# Reading a Nanobody Interface on a Cupin Domain

## The target and its site

The target is a bacterial ChrR-like cupin domain-containing protein, and the chain used here may be only one domain of it. Cupins are a large family built around a compact β-barrel.

Target sequence: MNLTDGYVAAAVENAPVKELFPGIRLRSLWTGDNGAKAHVLEMDPGTSWEGLDVHEPGPEEVFVVSGTFNDGARDYPAGTFIHAPAGSSHIPQTTTGCTLFVFYPEG

The binder is a nanobody, a single antibody domain that reaches its target mainly through three loops, CDR1, CDR2 and CDR3. Residues are numbered sequentially along each chain, not by an antibody scheme. The first reference is this design.

Starting binder sequence: QVQLVESGGGLVQAGGSLRLSCAASGFTISSSNSRWYRQAPGKEREWVAAIIAKGDSTYYADSVKGRFTISRDNAKNTVYLQMNSLKPEDTAVYYCNVNERIKRGYVRHYWGQGTQVTVSA

This is the structural model for those sequences.
Amino acid sequence: MNLTDGYVAAAVENAPVKELFPGIRLRSLWTGDNGAKAHVLEMDPGTSWEGLDVHEPGPEEVFVVSGTFNDGARDYPAGTFIHAPAGSSHIPQTTTGCTLFVFYPEG
Amino acid sequence: QVQLVESGGGLVQAGGSLRLSCAASGFTISSSNSRWYRQAPGKEREWVAAIIAKGDSTYYADSVKGRFTISRDNAKNTVYLQMNSLKPEDTAVYYCNVNERIKRGYVRHYWGQGTQVTVSA
């Protein structure tokens, strides 16, 4: 067995991309055996979700990679970790643009 | 009915200038965030510039900083993109995108049909 056997690596530039809303792109990095998901979310300046983003059935773990993310109530600058509990909701938006790492441990 | 109409595209030599317009009807652009995008054949659509409703803050992609200026004329309900020092790499269809605020926390996005900009060497 070599070191790092079983490691999965995905570069954002090679990741499948889906535009969720105009100027908002979801790049899929990894899906785990039990359905966990890792994504990068890219939001151009002045963009917003068109409605509520509801976290069900599981929580959402977010790290702000660059820019400032706003959840509809608060700004979170780059370097911020956010735990969104299961059942919570927000309206993702940004003034400056932002890039987020997003992890769904339960899918 | 909401409508966005882009105009001002055309053929220009490298080093030249163009001003694109995005005229809105059916909503008030002064209360909306506006953005310009561009798409060259075979490439992803690329964000170019944004102007924010509150405070008129502007943002630019690195590739256009110092050459392009986004602005808004509220009386004409129009967003502009002044493009100076144009390069062949700027050749693309340019699209206007605007967020309309419809309810507290809710927005709707609209696109124009695009205007072609061609920059010859």

Structures and binding outcomes alike come from computation here; nobody has measured them.

The target's site is mostly loop. One stretch runs from D44 to L52, with P22 beside it and I91, Q93, T95 and T96 at another edge. In the starting model, the binder's N33 and R35 (CDR1) and N99 (CDR3) hydrogen-bond to the backbone of the target's G46. The framework residues Y37 and W47 pack on D44, W47 also reaches P45, and R45 forms a salt bridge with E19. In CDR2, A50 packs on P45, I52 on T95, and Y59 on P45, T95 and T96. In CDR3, Y106 packs on G51 and I91, V107 on S48, and H109 on P22 and E50, with a hydrogen bond to E50. The framework residue W111 also packs on P22.

## CDR2 and CDR3 around P45, S48 and E50

Q: Could you give a verdict on A50->W, Y106->V and H109->M, made together: a help, a hindrance, or neither for binding the target?

A: A hindrance, and a large one, by prediction. The reference stays. It has A50 on the target's P45, Y106 on G51 and I91, and H109 on P22 and E50. The mutant has no reliably modelled placement, so its new contacts can't be read. Methionine can't replace histidine's hydrogen bond to E50, which may contribute, but the three substitutions can't be separated.

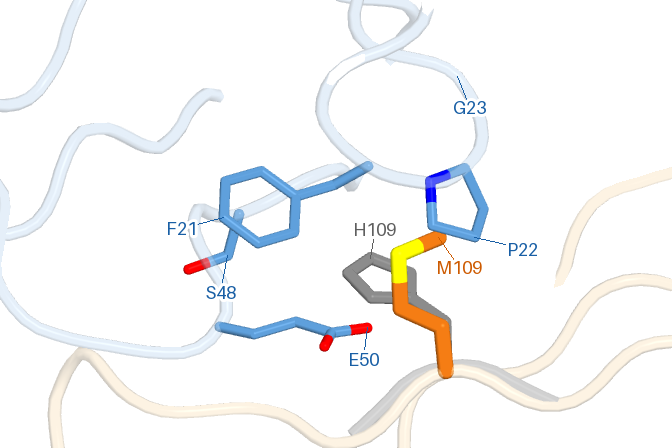
Close-up of H109->M laid onto the earlier design's pose, with the old side chain gray, the new one orange, and target residues F21, P22, G23, S48 and E50 blue. The close-ups each come from a single predicted structure, whose polar contacts are dashed; a bond that most other predictions lack is treated as absent in the text.

Q: Does V107->H, in CDR3, make the binder stick better to the target?

A: No, it is predicted to make binding worse, so the reference is unchanged. V107 packs on the target's S48. H107 still does, and adds a hydrogen bond to S48. On contacts alone this looks like a gain, so they don't explain the loss. The lesson is that an extra hydrogen bond doesn't guarantee a better prediction.

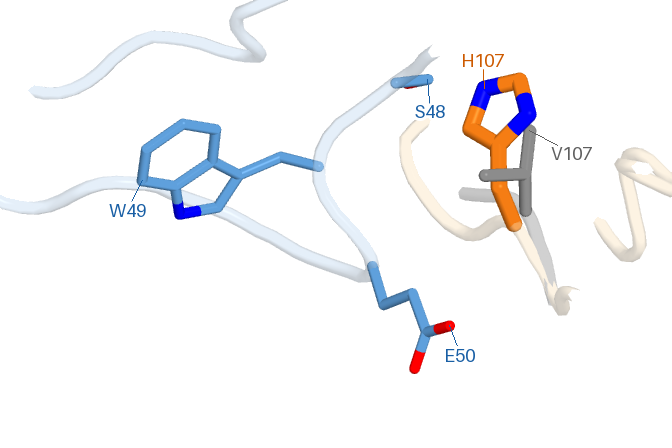
Close-up of V107->H with target residues S48, W49 and E50.

Q: Is the A50->D mutant, changed in CDR2, predicted to strengthen or weaken binding to the target?

A: Predicted to weaken it, by a large margin; the reference holds. A50 is a small, apolar residue packing on the target's P45. The model finds no dependable position for the mutant. A likely reason is that aspartate brings a negative charge to a spot where proline offers it no charged partner.

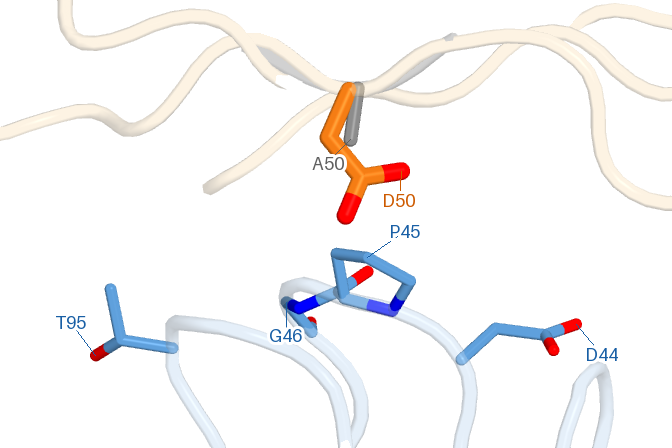
Close-up of A50->D laid onto the earlier design's pose, with target residues D44, P45, G46 and T95.

## The far side of CDR3, then CDR2 and CDR1

Q: Does Y106->H, in CDR3, undermine what the reference already does well against the target?

A: No, it keeps pace: predicted binding is about the same, and the substitution is not carried forward. Y106 packs on the target's G51 and I91, whereas H106 makes only slight contact with E50. Since that packing can go at little predicted cost, Y106 probably isn't a main anchor.

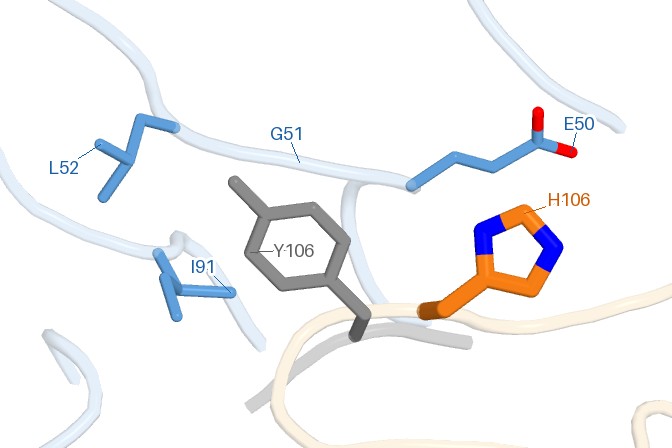
Close-up of Y106->H with target residues E50, G51, L52 and I91.

Q: What is the verdict on Y59->G, in CDR2: a help, a hindrance, or neither?

A: A hindrance, with a large predicted loss, and the reference stays put. Y59 lays its side chain against the target's P45, T95 and T96. Glycine has no side chain to do this, which probably accounts for the result, although the mutant's own pose is too uncertain to inspect.

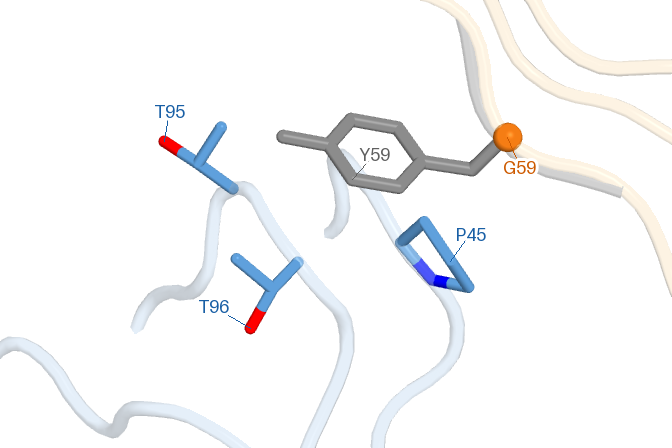
Close-up of Y59->G laid onto the earlier design's pose, with target residues P45, T95 and T96.

Q: Does R35->W, in CDR1, improve the binder's hold on the target?

A: No, it is predicted to make binding much worse, so R35 remains in the reference. Its side chain hydrogen-bonds to the backbone of the target's G46 and packs on T47. Tryptophan is bulky and lacks arginine's charge and most of its hydrogen-bonding capacity, a plausible reason for the loss. No trustworthy pose emerges to show where W35 would go.

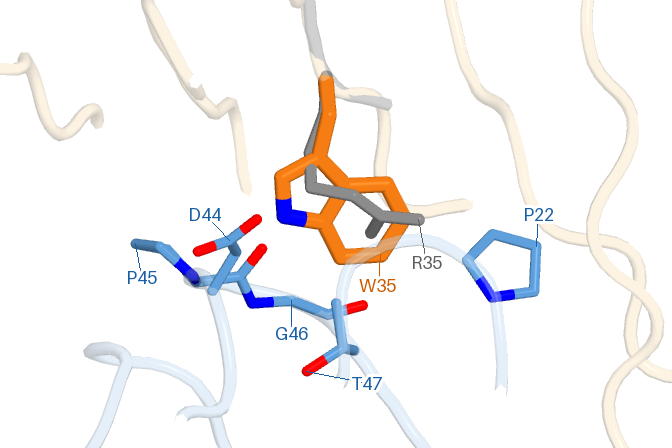
Close-up of R35->W laid onto the earlier design's pose, with target residues P22, D44, P45, G46 and T47.

## CDR3 beside I91, the CDR2 turn, and the start of CDR3

Q: Is the G105->T mutant, changed in CDR3, predicted to strengthen or weaken binding?

A: Predicted to strengthen it, and it becomes the new reference. G105 only grazes the target's I91, while T105 packs on both I91 and L52. Threonine has a side chain to offer where glycine has none, which probably helps. Elsewhere in the model, the binder's R101 gains a hydrogen bond to Q93, and V107 gains a backbone-to-backbone one with E50.

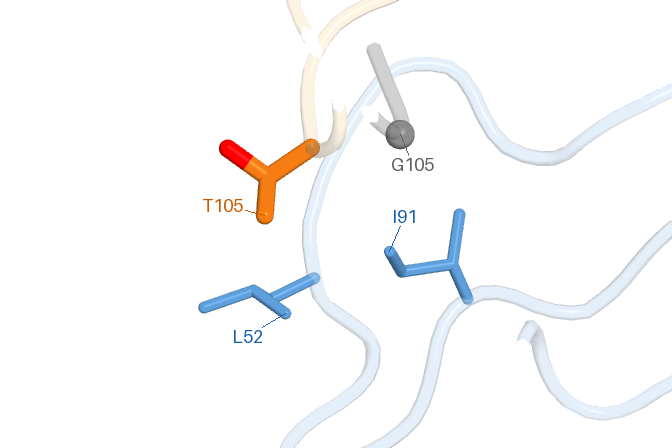
Close-up of G105->T with target residues L52 and I91.

Q: Does G55->D, in CDR2, undermine what the reference, now carrying T105, does well?

A: No, it keeps pace, with predicted binding about level, and G55 is retained. Neither G55 nor D55 has a steady contact with the target, which fits the small effect. The model does lose T105's packing on L52, but without a clear predicted penalty.

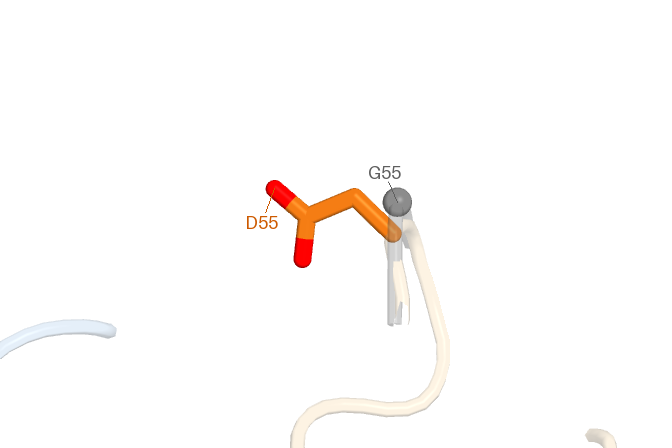
Close-up of G55->D, with no target residue close enough to be drawn.

Q: How does N97->M, at the start of CDR3, rate: a help, a hindrance, or neither?

A: A hindrance, by prediction, so N97 stays in the reference. N97 lightly touches the target's P22, and M97 packs on it more fully. More apolar contact with a proline might be expected to help, yet the mutant is predicted to bind worse. The contacts don't show why.

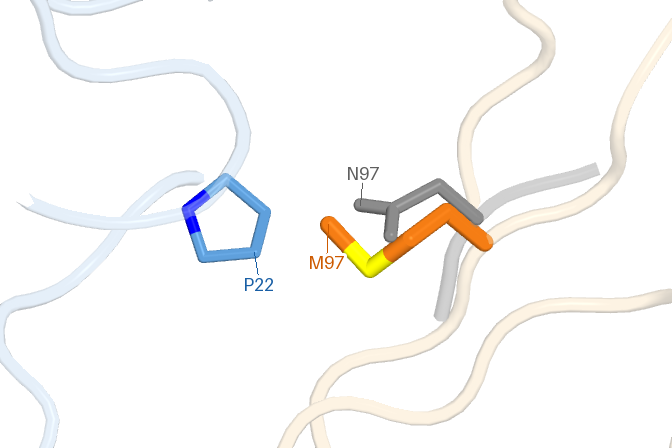
Close-up of N97->M with target residue P22.

## Residues 59, 108 and 109, and their neighbours

Q: Do Y59->H, R108->E and H109->Y, made together in CDR2 and CDR3, make the binder stick better?

A: Yes, predicted binding improves, and all three substitutions enter the reference. H59 keeps the packing on the target's P45 and T96 but loses T95. Position 108 has no steady target contact before or after. Y109 still packs on P22 and E50, but its hydrogen bond moves from E50 to the backbone of S48. R35 also gains a hydrogen bond to the backbone of P45. This mutant alone can't say which substitution deserves the credit.

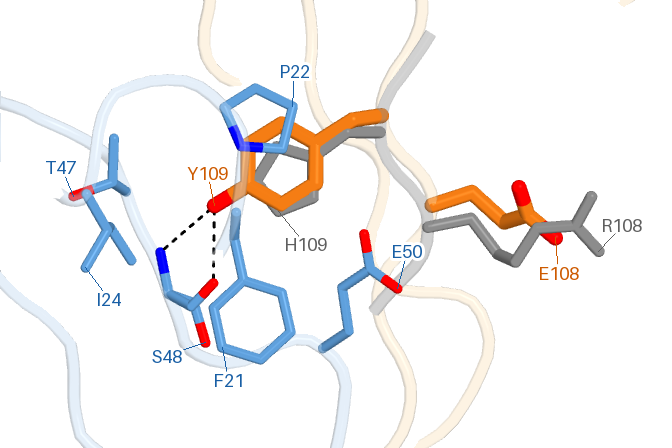
Close-up of H109->Y and R108->E with target residues F21, P22, I24, T47, S48 and E50.

Q: Is the mutant combining R35->Q, I52->L and V107->L predicted to strengthen or weaken binding?

A: Predicted to weaken it greatly; the reference is kept. There, R35 hydrogen-bonds to the backbone of the target's P45 and G46 and packs on T47, I52 packs on T95, and V107 shares a backbone hydrogen bond with E50. The mutant yields no pose worth interpreting. Glutamine is shorter than arginine and uncharged, which may matter, but the blame can't be divided.

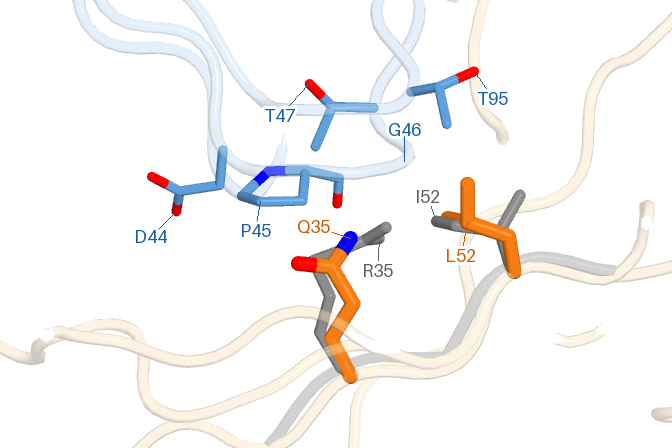
Close-up of R35->Q and I52->L laid onto the earlier design's pose, with target residues D44, P45, G46, T47 and T95.

Q: Do N33->K, T105->N and Y109->F, made together in CDR1 and CDR3, undermine the reference?

A: Yes, the predicted damage is large, and none is adopted. In the reference, N33 hydrogen-bonds to the backbone of the target's G46, T105 packs on I91, and Y109 packs on P22 and E50 while hydrogen-bonding to the backbone of S48. Phenylalanine keeps the ring but can't make that hydrogen bond, a possible factor. With three changes and an unreliable pose, no single cause can be named.

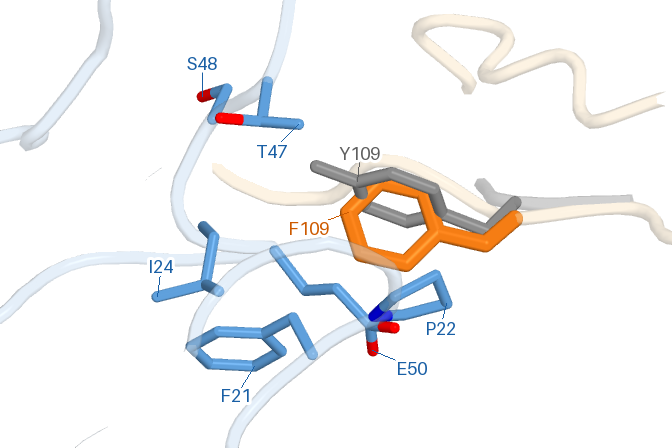
Close-up of Y109->F laid onto the earlier design's pose, with target residues F21, P22, I24, T47, S48 and E50.

## The light contacts of CDR2 and CDR3

Q: What of S57->P, N97->G and R104->Y, made together: a help, a hindrance, or neither?

A: A hindrance, and a large one in the predictions, so the reference is unaltered. The original residues touch the target only lightly: S57 at T95, N97 at P22, R104 at I91. Losing such faint contacts hardly explains so large a drop. Proline and glycine do alter how a backbone can bend, so loop shape may be involved, but the mutant's placement is too unsure to tell.

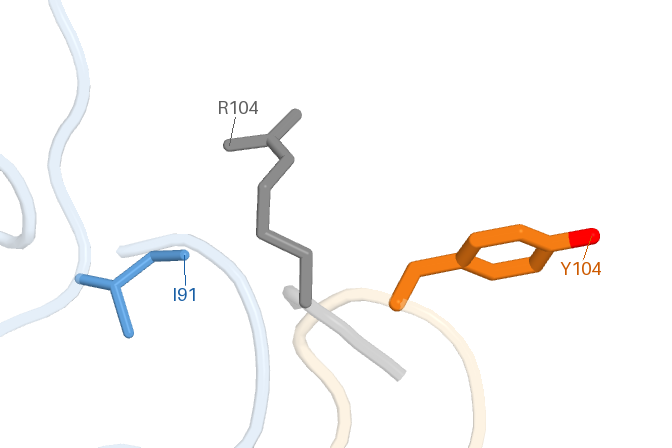
Close-up of R104->Y with target residue I91.

Q: Does N99->M, in CDR3, make the binder stick better to the target?

A: No, predicted binding stays roughly where it was, and N99 remains. Its side chain hydrogen-bonds to the backbone of the target's G46, while M99 packs on T47 and S48 instead. Around it, V107 gains packing on S48 and E50, and R35 exchanges a hydrogen bond to the backbone of P45 for one to P22's. The new packing may offset the lost polar contact.

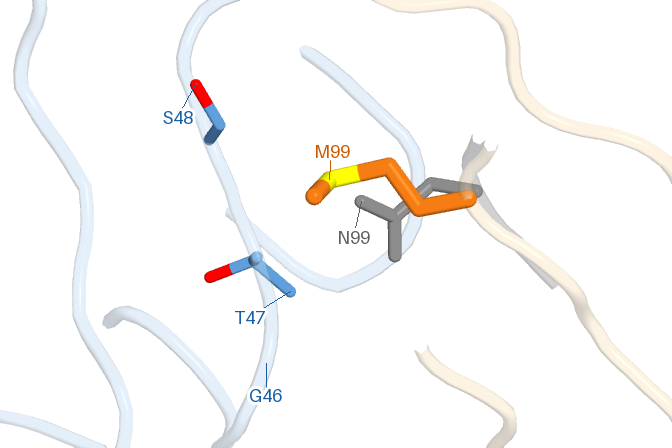
Close-up of N99->M with target residues G46, T47 and S48.

## CDR2 again, with CDR3 residues 101 and 109

Q: Is the A50->E mutant predicted to strengthen or weaken binding?

A: Predicted to weaken it, again heavily; A50 stays. In this reference A50 touches the target's P45 only lightly, and the mutant has no pose firm enough to read. Glutamate, like aspartate, puts a negative charge beside a proline, the likeliest common reason.

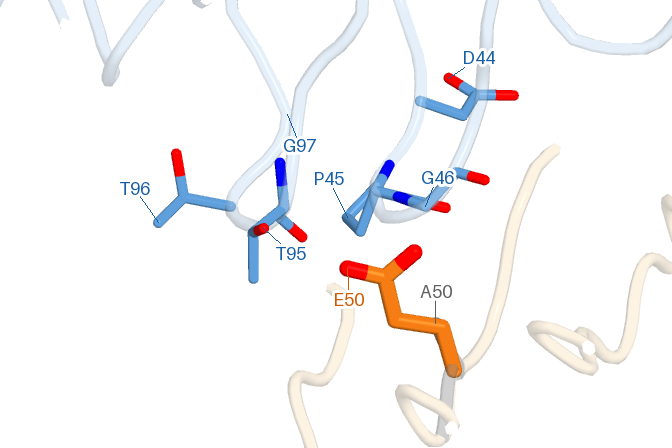
Close-up of A50->E laid onto the earlier design's pose, with target residues D44, P45, G46, T95, T96 and G97.

Q: Does G55->D, now made on the reference with H59, E108 and Y109, undermine what that design does well?

A: No, it keeps pace: predicted binding is about the same, and G55 is kept. G55 has no steady target contact, and D55 only brushes T95. As on the earlier reference, this turn of CDR2 seems to lie at the margin of the interface.

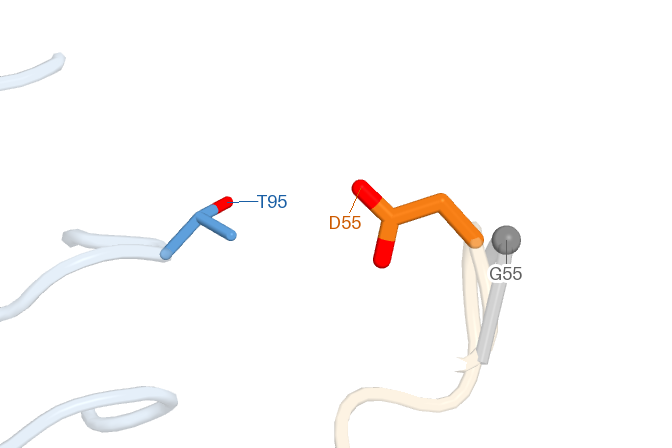
Close-up of G55->D with target residue T95.

Q: What is the verdict on I52->V, S57->D and R101->E, made together in CDR2 and CDR3: a help, a hindrance, or neither?

A: A hindrance, with a large predicted loss, so the reference stands. V52 still packs on the target's T95, and D57 touches it as lightly as S57 does. The clearest change is at 101, where arginine's hydrogen bond to S48 disappears and glutamate finds no steady contact. T105 gains a backbone hydrogen bond with G51, evidently without rescuing the prediction. The loss at 101 is a reasonable suspect, not an isolated cause.

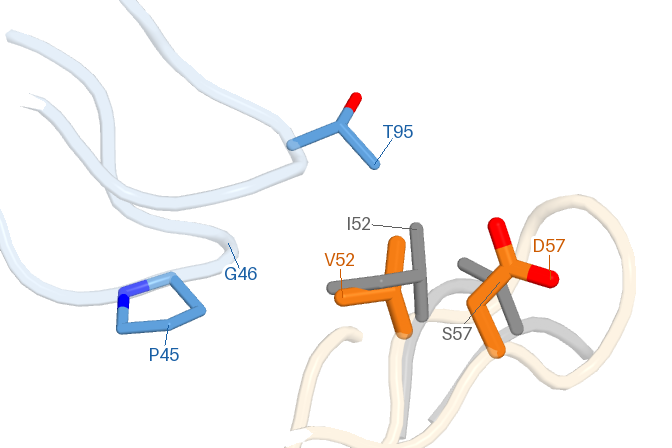
Close-up of I52->V and S57->D with target residues P45, G46 and T95.

Q: Does Y109->H, in CDR3, improve the binder's grip on the target?

A: No, it is predicted to make binding much worse, and Y109 is kept. H109 still packs on the target's P22 and E50, but its hydrogen bond goes to E50 rather than to the backbone of S48. Tyrosine's larger aromatic side chain may suit this spot better. This single substitution shows that, alongside H59 and E108, the predictions depend on Y109.

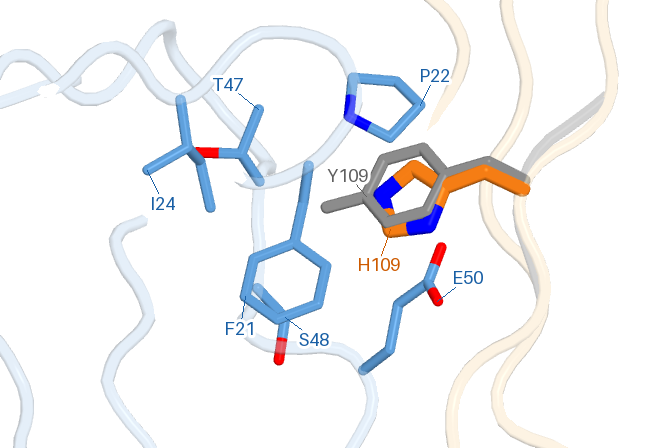
Close-up of Y109->H with target residues F21, P22, I24, T47, S48 and E50.

The best design overall is therefore the reference carrying G105->T, Y59->H, R108->E and H109->Y. It is predicted to bind better than the starting design, with moderate confidence in its modelled interface.

Final binder sequence: QVQLVESGGGLVQAGGSLRLSCAASGFTISSSNSRWYRQAPGKEREWVAAIIAKGDSTHYADSVKGRFTISRDNAKNTVYLQMNSLKPEDTAVYYCNVNERIKRTYVEYYWGQGTQVTVSA

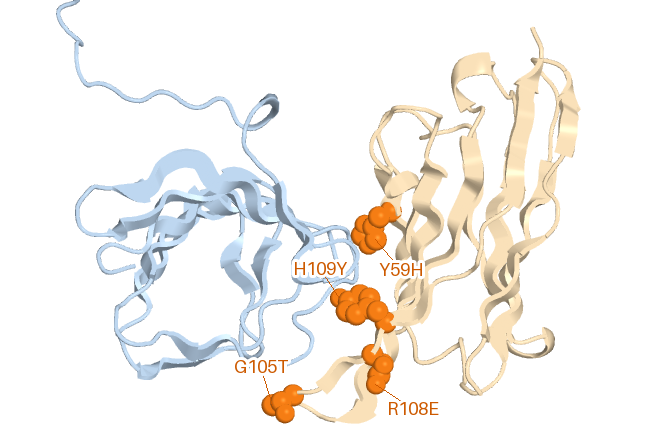
The whole final complex, with the target pale blue, the binder pale orange, and the side chains that differ from the start shown as orange spheres.

## What this target wants from a binder

The predictions favor a binder that grips the target's D44 to E50 loop with polar side chains and fills in around it with snug packing. At 35, arginine is the one to keep: it reaches the backbone around G46, and tryptophan alone is costly. Glutamine also appears in a much weaker mutant, though in company. N33 reaches the same backbone, but its only test is a combined one. N99 does too, yet methionine there costs little.

At 50, beside P45, a small uncharged residue is favored. Both acids fail alone, and tryptophan fails only as part of a group. At 59, a side chain that can pack on P45 and T96 matters: glycine loses heavily, while histidine is tolerated within an improved combination.

At 105, threonine beats glycine by packing near I91. At 109, tyrosine is favored over histidine in the final setting, spanning P22 and E50 and bonding to the backbone of S48. Position 107 prefers valine to histidine, for reasons the contacts leave open. R101 is worth keeping as a precaution, since its replacement by glutamate was tested only in company.

Positions 55 and 106 look more forgiving, at least to the single changes tried. The main things to avoid are acids at 50, loss of the side chain at 59, and the assumption that more contact always means better binding: N97->M and V107->H both add contacts and are still predicted to bind worse.